Engineer: The binder, an antibody Fv, covers a mostly helical surface of a bacterial DUF507 family protein, with some loop residues alongside.

The target sequence is: MDSIKDIVLDIFRRYAYGAPEDIIDRIERTAGLELDAVTPENAEPFLEAVRVELSAVMEGWKATFVTGVLRQLINKRINV

The starting binder is: VH: EVQLQQSGAELVRAGSSVKMSCKASGYTFTDYAMNWVKQRPGQGLEWIGYIDPEKGDTKYNEKFKGKTTLTVDKSSSTAYMQLRSLTSEDSAVYFCARGLDIENPQLLAYWGQGTTLTVSS VL: DISMTQGTSSLSARLGDRVTISCRASQDVEGFLNWYQQKPDGTVSLLIYYTRLLNSGVPSRFSGSGSGTDYSLTISTLEQEDIATYFCQQVSEETTTFGGGTKLEIK

Folding the sequences together gives this model.
Amino acid sequence: MDSIKDIVLDIFRRYAYGAPEDIIDRIERTAGLELDAVTPENAEPFLEAVRVELSAVMEGWKATFVTGVLRQLINKRINV
Amino acid sequence: EVQLQQSGAELVRAGSSVKMSCKASGYTFTDYAMNWVKQRPGQGLEWIGYIDPEKGDTKYNEKFKGKTTLTVDKSSSTAYMQLRSLTSEDSAVYFCARGLDIENPQLLAYWGQGTTLTVSS
Amino acid sequence: DISMTQGTSSLSARLGDRVTISCRASQDVEGFLNWYQQKPDGTVSLLIYYTRLLNSGVPSRFSGSGSGTDYSLTISTLEQEDIATYFCQQVSEETTTFGGGTKLEIK
């Protein structure tokens, strides 16, 4: 239902002007994997790439908070 | 299973100090911040501060600086809160609470049962 | 500091009612808003974080919504076990603050 991609898009729509899809493309290129392929085992490059993009549009501690929320959602998917 | 077991109720005289404890189990104690929250009877919640158990670093609500000292004992996985110069306004239930994760130290996912402090004249 | 206002301190509703609890921040908290439940025995638990995400084990009848300064917690179908006091919390700045609470009773 709610995918990690949808949550990431919602976040960047709130803070980024213009093209959240371009931000998604940069995250996937930087992390070296597609959002649909993220698991707890390969999450760190993805979460770091997200944190970098968030830091361009919010204070660092807020970027860390959002990154933590995404980590919780990734971990929940493995338990389902 | 994450559990936070707090010390028992305290009855103390105004002007004295008290130190209460919060013993953690079910997780790696040094990986997560420990928060403290005050609740006066029939009132809301006030965040006091948190401590990083690995480094001993603290963050305090400005209102509680000078009143409160947060410490930990890593070897016993126990967090402590000391309150000094007690007045009747310090009578409350005090909770310890662990953050959901390292990134969200103030997102309080796990709570102790609370310690009731009564300050008498 | 950001002050959090829950305009209703006590609310009565019938079993099965849809209940909405409101929370207003003194400034935009950008969705950094959580909800807690305190049972009559004093037990506190996290219900909802980041405006609308349900914590593990929380029944789906709970939902959160809002943006900017105005947020809501909704119980779609009130059950006996939902008798509690509900607190909002902002984590939009380093000093986190809570609302004054809304005590929910069944009548």

Analyst: Numbering runs sequentially along each chain. All structures and outcomes here are computed predictions, not measurements.

Engineer: Light-chain Phe32 rests against target Lys62, Phe65 and Val66. What does Phe32Val do?

Analyst: It severely impairs predicted binding, leaving no reliable pose. Valine is probably too small to cover that patch.

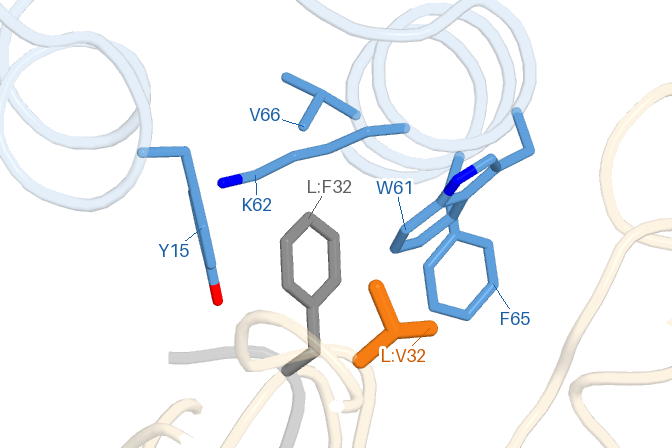
Light-chain Phe32Val near target Lys62, Phe65 and Val66, with the old side chain gray, the new one orange and target residues blue. These views use one predicted model apiece and draw its polar contacts as dashes; the text follows the consensus of the predictions, so the two can differ.

Engineer: Light-chain Leu54 makes a backbone hydrogen bond with target Lys76. Is Leu54Glu a stronger or weaker candidate?

Analyst: Neither; it is predicted to be about equivalent. The bond persists, apparently indifferent to the side chain.

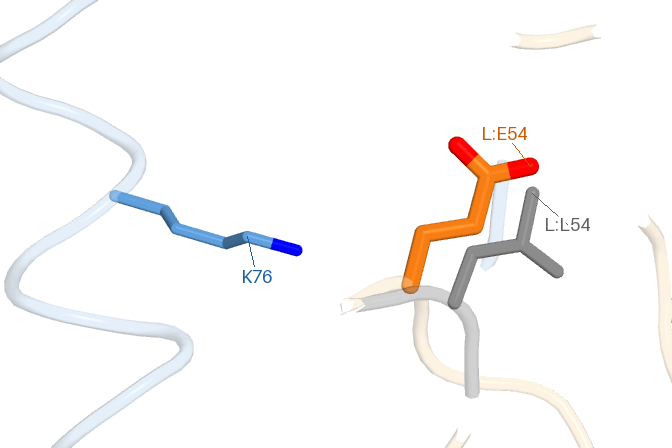
Light-chain Leu54Glu beside target Lys76.

Engineer: Light-chain Arg52 forms salt bridges with target Asp2 and Asp10. What would you expect from Arg52Ser?

Analyst: Expect weaker binding, with an uncertain pose. Serine likely lacks the charge and reach to hold those acids.

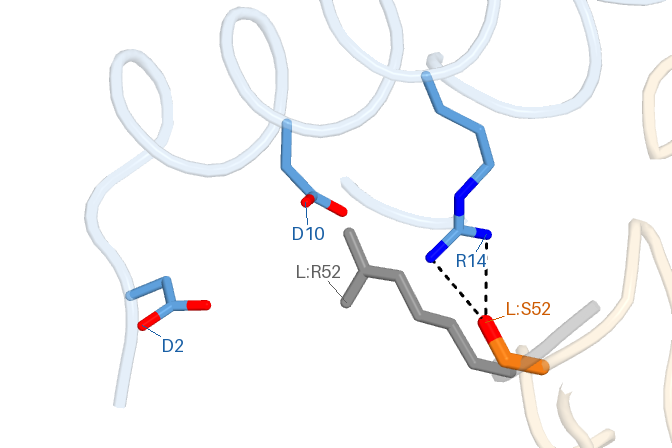
Light-chain Arg52Ser near target Asp2, Asp10 and Arg14.

Engineer: Light-chain Tyr49 touches target Val69, and light-chain Tyr50 touches target Ile11, Phe65 and Val69. Is Tyr49Arg with Tyr50Trp worth pursuing?

Analyst: No, predicted binding is far worse, with no dependable pose. Charge or extra bulk may disrupt this hydrophobic patch, but the swaps can't be judged separately.

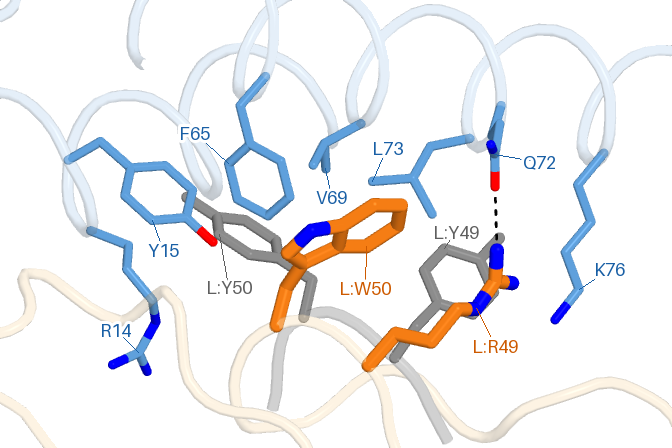
Light-chain Tyr49Arg and Tyr50Trp near target Tyr15, Phe65 and Val69.

Engineer: In heavy-chain CDR3, Asp101 hydrogen-bonds to target Gln72. What does Asp101Gln do?

Analyst: It enhances predicted binding, making this design the current lead. Glutamine only grazes target Gly68, Arg71 and Gln72. Heavy-chain Asn104 gains contact with target Gly68, while light-chain Tyr50 loses target Phe65. These shifts don't clearly explain the gain.

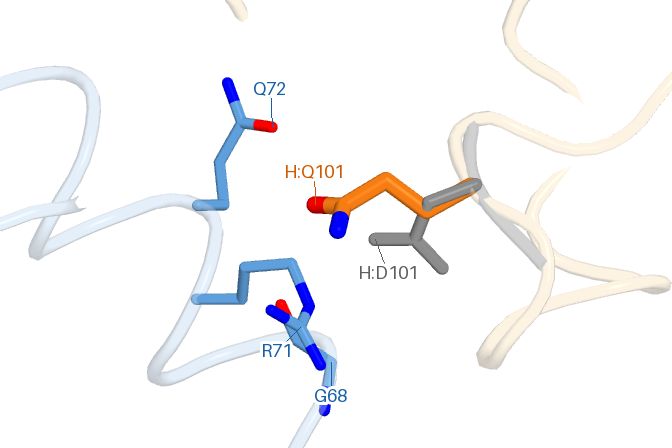
Heavy-chain Asp101Gln beside target Gly68, Arg71 and Gln72.

Engineer: Heavy-chain Pro105, in the same loop, has no lasting target contact. Is Pro105Leu stronger or weaker?

Analyst: Stronger, the model suggests, so it joins the current lead. Leucine makes no lasting contact either. However, heavy-chain Gln101 settles against target Gly68, and light-chain Tyr50 regains target Phe65 as heavy-chain Asn104 loses it. Removing proline's constraint may let the loop sit better.

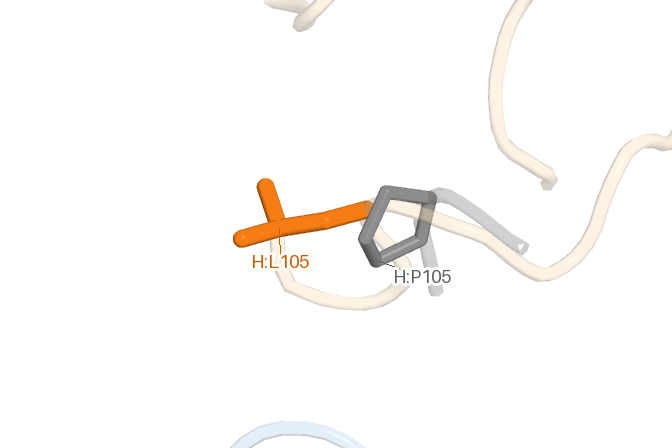
Close-up of heavy-chain Pro105Leu, with no target residue near enough to draw.

Engineer: Heavy-chain Glu103 lies along target Thr64, Thr67 and Gly68 and salt-bridges target Arg71. Light-chain Phe32 still covers its patch. What would you expect from Glu103Pro with Phe32Asn?

Analyst: Expect much weaker binding and no trustworthy pose. Proline removes the charge and asparagine the aromatic surface; either could be responsible.

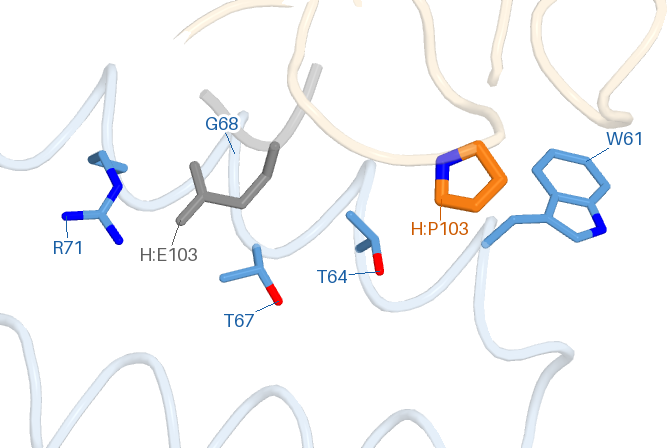
Heavy-chain Glu103Pro, laid onto the earlier design's pose, near target Thr64, Gly68 and Arg71.

Engineer: Light-chain framework residue Tyr49 touches target Val69, and light-chain Glu94 touches target Trp61. Is Tyr49Ile with Glu94Asp worth pursuing?

Analyst: Yes, it is predicted to bind better, and both swaps enter the current lead. Ile49 contacts target Val69 and Ile78, light-chain Leu53 also reaches that Ile78, and Asp94 only brushes target Trp61. Heavy-chain Asn104 regains target Phe65, though heavy-chain Gln101 loses contacts. Broader hydrophobic packing may help, but neither swap earns the credit alone.

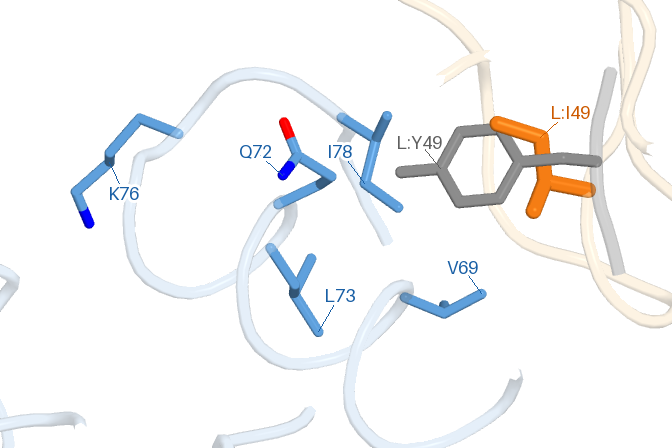
Light-chain Tyr49Ile near target Val69, Leu73 and Ile78.

Engineer: Light-chain Phe32 still meets target Lys62, Phe65 and Val66. What does Phe32Arg do?

Analyst: It sharply impairs predicted binding, and the pose becomes unreliable. A positive charge probably suits neither the hydrophobic residues nor the lysine.

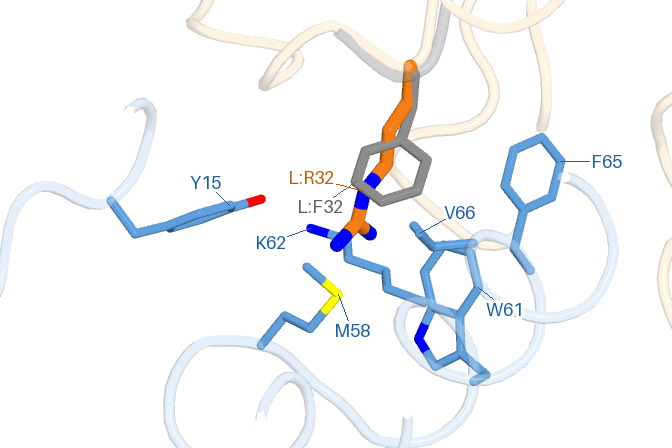
Light-chain Phe32Arg, laid onto the earlier design's pose, near target Lys62, Phe65 and Val66.

Engineer: Light-chain Ser56 just grazes target Arg77. Is Ser56Phe stronger or weaker?

Analyst: Neither; the prediction is about level, so serine stays. A hydrogen bond forms between the backbones of Phe56 and target Arg77, but the ring seems to add little.

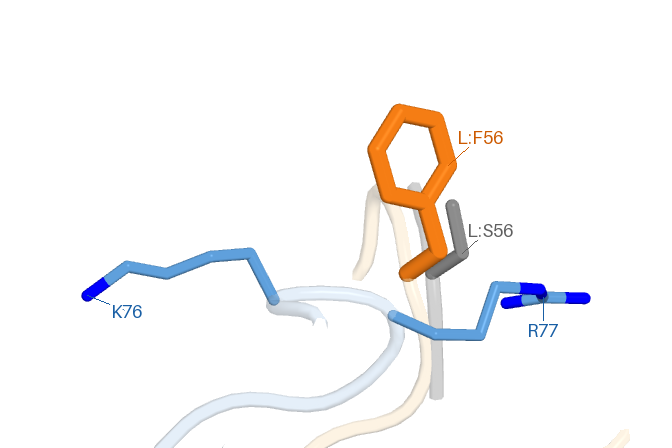
Light-chain Ser56Phe beside target Lys76 and Arg77.

Engineer: What would you expect from light-chain Phe32His, on that patch of target Lys62, Phe65 and Val66?

Analyst: Expect far weaker binding, without a credible pose. Histidine is aromatic but smaller and more polar, which suggests the site needs a large, nonpolar ring.

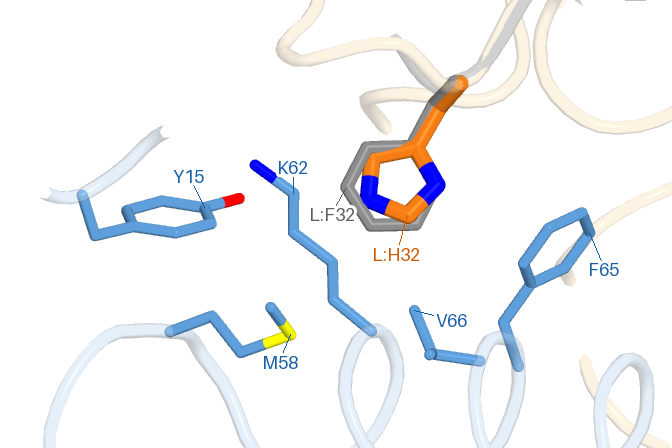
Light-chain Phe32His, laid onto the earlier design's pose, near target Lys62, Phe65 and Val66.

Engineer: Heavy-chain Leu107 and light-chain Phe32 both press on target Phe65. Is Leu107Ser with Phe32Val worth pursuing?

Analyst: No, it is predicted to bind far worse. Ser107 hardly reaches target Phe65. Val32 touches target Trp61 and Phe65 but gives up Lys62 and Val66, and light-chain Glu30 loses target Arg14 and Tyr15. Phe32Val was already very damaging alone, so the cost of Leu107Ser is unclear.

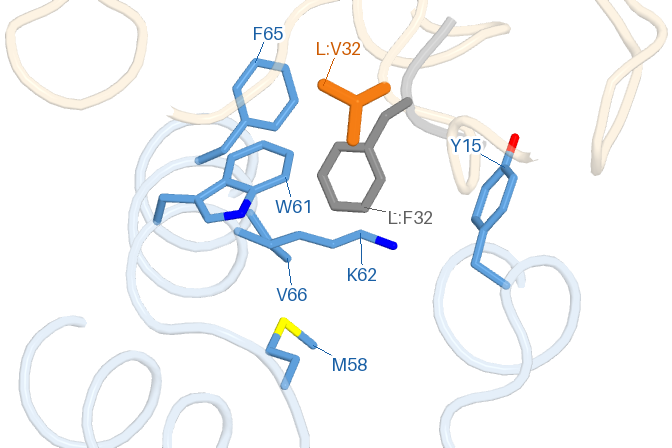
Light-chain Phe32Val near target Trp61, Lys62, Phe65 and Val66.

Engineer: Heavy-chain Leu100 leans on target Gln72. What does Leu100Ser do?

Analyst: It greatly impairs predicted binding. Serine hydrogen-bonds to target Gln72, but heavy-chain Leu107 loses target Phe65. Leucine's bulk may brace the loop in a way that bond cannot.

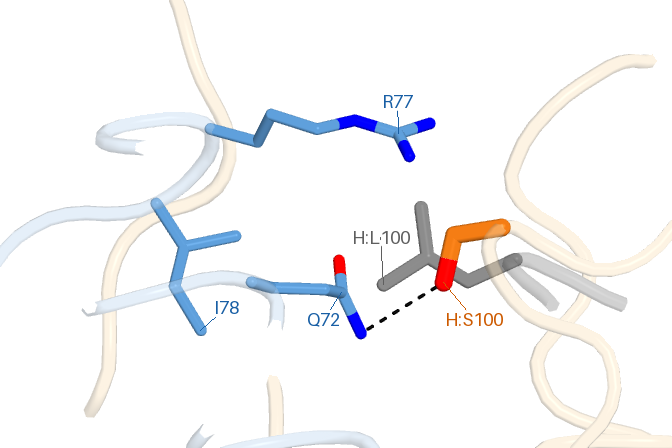
Heavy-chain Leu100Ser near target Gln72, Arg77 and Ile78.

Engineer: Light-chain Asn55 lightly touches target Arg77, Ile78 and Asn79. Is Asn55Leu stronger or weaker?

Analyst: Weaker, by the prediction. Leucine packs against target Ile78 and heavy-chain Gln101 gains hydrogen bonds, but light-chain Glu30 and Tyr50 lose theirs to target Arg14. The binder may shift, trading away more useful contacts.

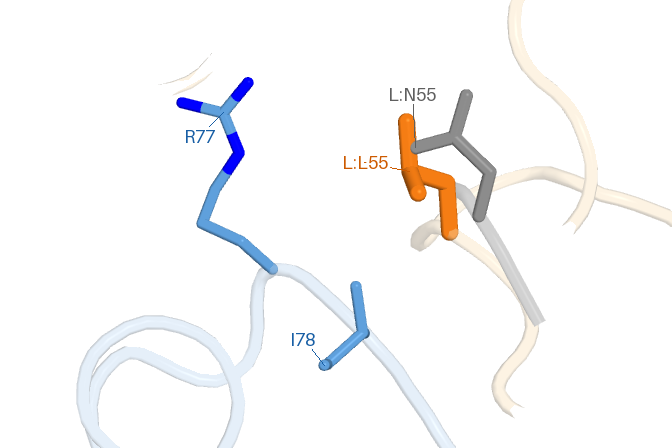
Light-chain Asn55Leu beside target Arg77 and Ile78.

Engineer: Light-chain Leu54 now shares a backbone hydrogen bond with target Asn79. What would you expect from Leu54Val?

Analyst: Expect roughly unchanged binding, so leucine stays. The bond survives, and light-chain Tyr50 gains contact with target Val69. As with glutamate, the backbone seems to be what counts here.

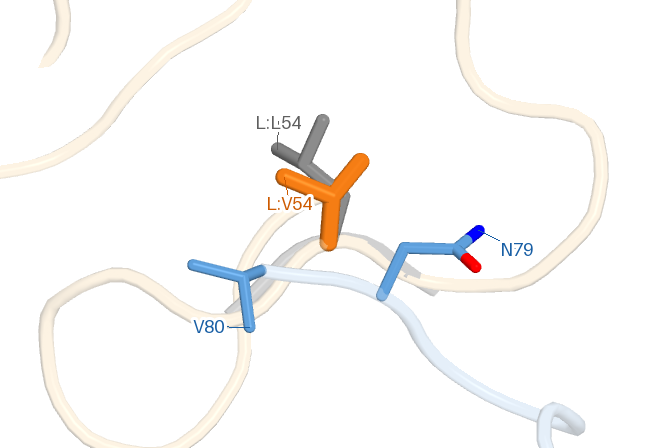
Light-chain Leu54Val beside target Asn79 and Val80.

Engineer: Which design comes out best overall?

Analyst: The one carrying heavy-chain Asp101Gln and Pro105Leu with light-chain Tyr49Ile and Glu94Asp. It is predicted to bind far better than the start, with a confidently modelled interface.

Its sequence is: VH: EVQLQQSGAELVRAGSSVKMSCKASGYTFTDYAMNWVKQRPGQGLEWIGYIDPEKGDTKYNEKFKGKTTLTVDKSSSTAYMQLRSLTSEDSAVYFCARGLQIENLQLLAYWGQGTTLTVSS VL: DISMTQGTSSLSARLGDRVTISCRASQDVEGFLNWYQQKPDGTVSLLIIYTRLLNSGVPSRFSGSGSGTDYSLTISTLEQEDIATYFCQQVSEDTTTFGGGTKLEIK

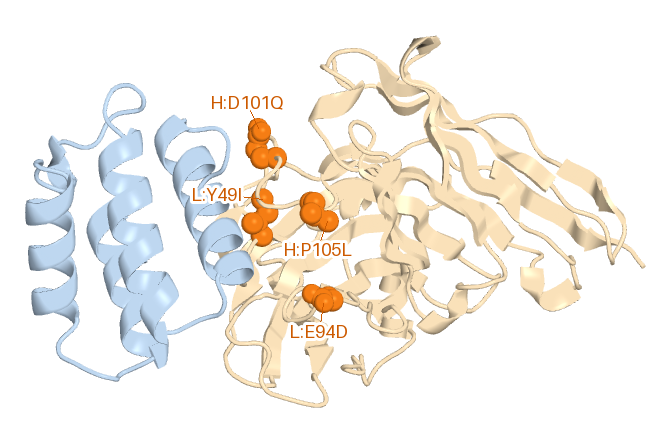
The final complex, with the target pale blue, the binder pale orange and side chains that differ from the start as orange spheres.

Engineer: What does this target want from a binder?

Analyst: The predictions favor hydrophobic cover around target Phe65, above all from light-chain Phe32, joined by light-chain Tyr50 and Val91 and heavy-chain Leu107. Light-chain Ile49 and Leu53 extend that cover to target Ile78, and heavy-chain position 100 prefers leucine's bulk against target Gln72. In that heavy-chain loop, glutamine at 101 and leucine at 105 are favored.

Complementary charges surround this core. Light-chain Arg52 pairs with target Asp2 and Asp10, light-chain Glu30 with target Lys62, and heavy-chain Glu103 with target Arg71, though only Arg52 is swapped on its own. Light-chain positions 54 and 56 tolerate the swaps tried.

The predictions argue against small, polar or charged replacements for light-chain Phe32, serine at light-chain 52 or heavy-chain 100, and new contacts that come at the expense of hydrogen bonds to target Arg14.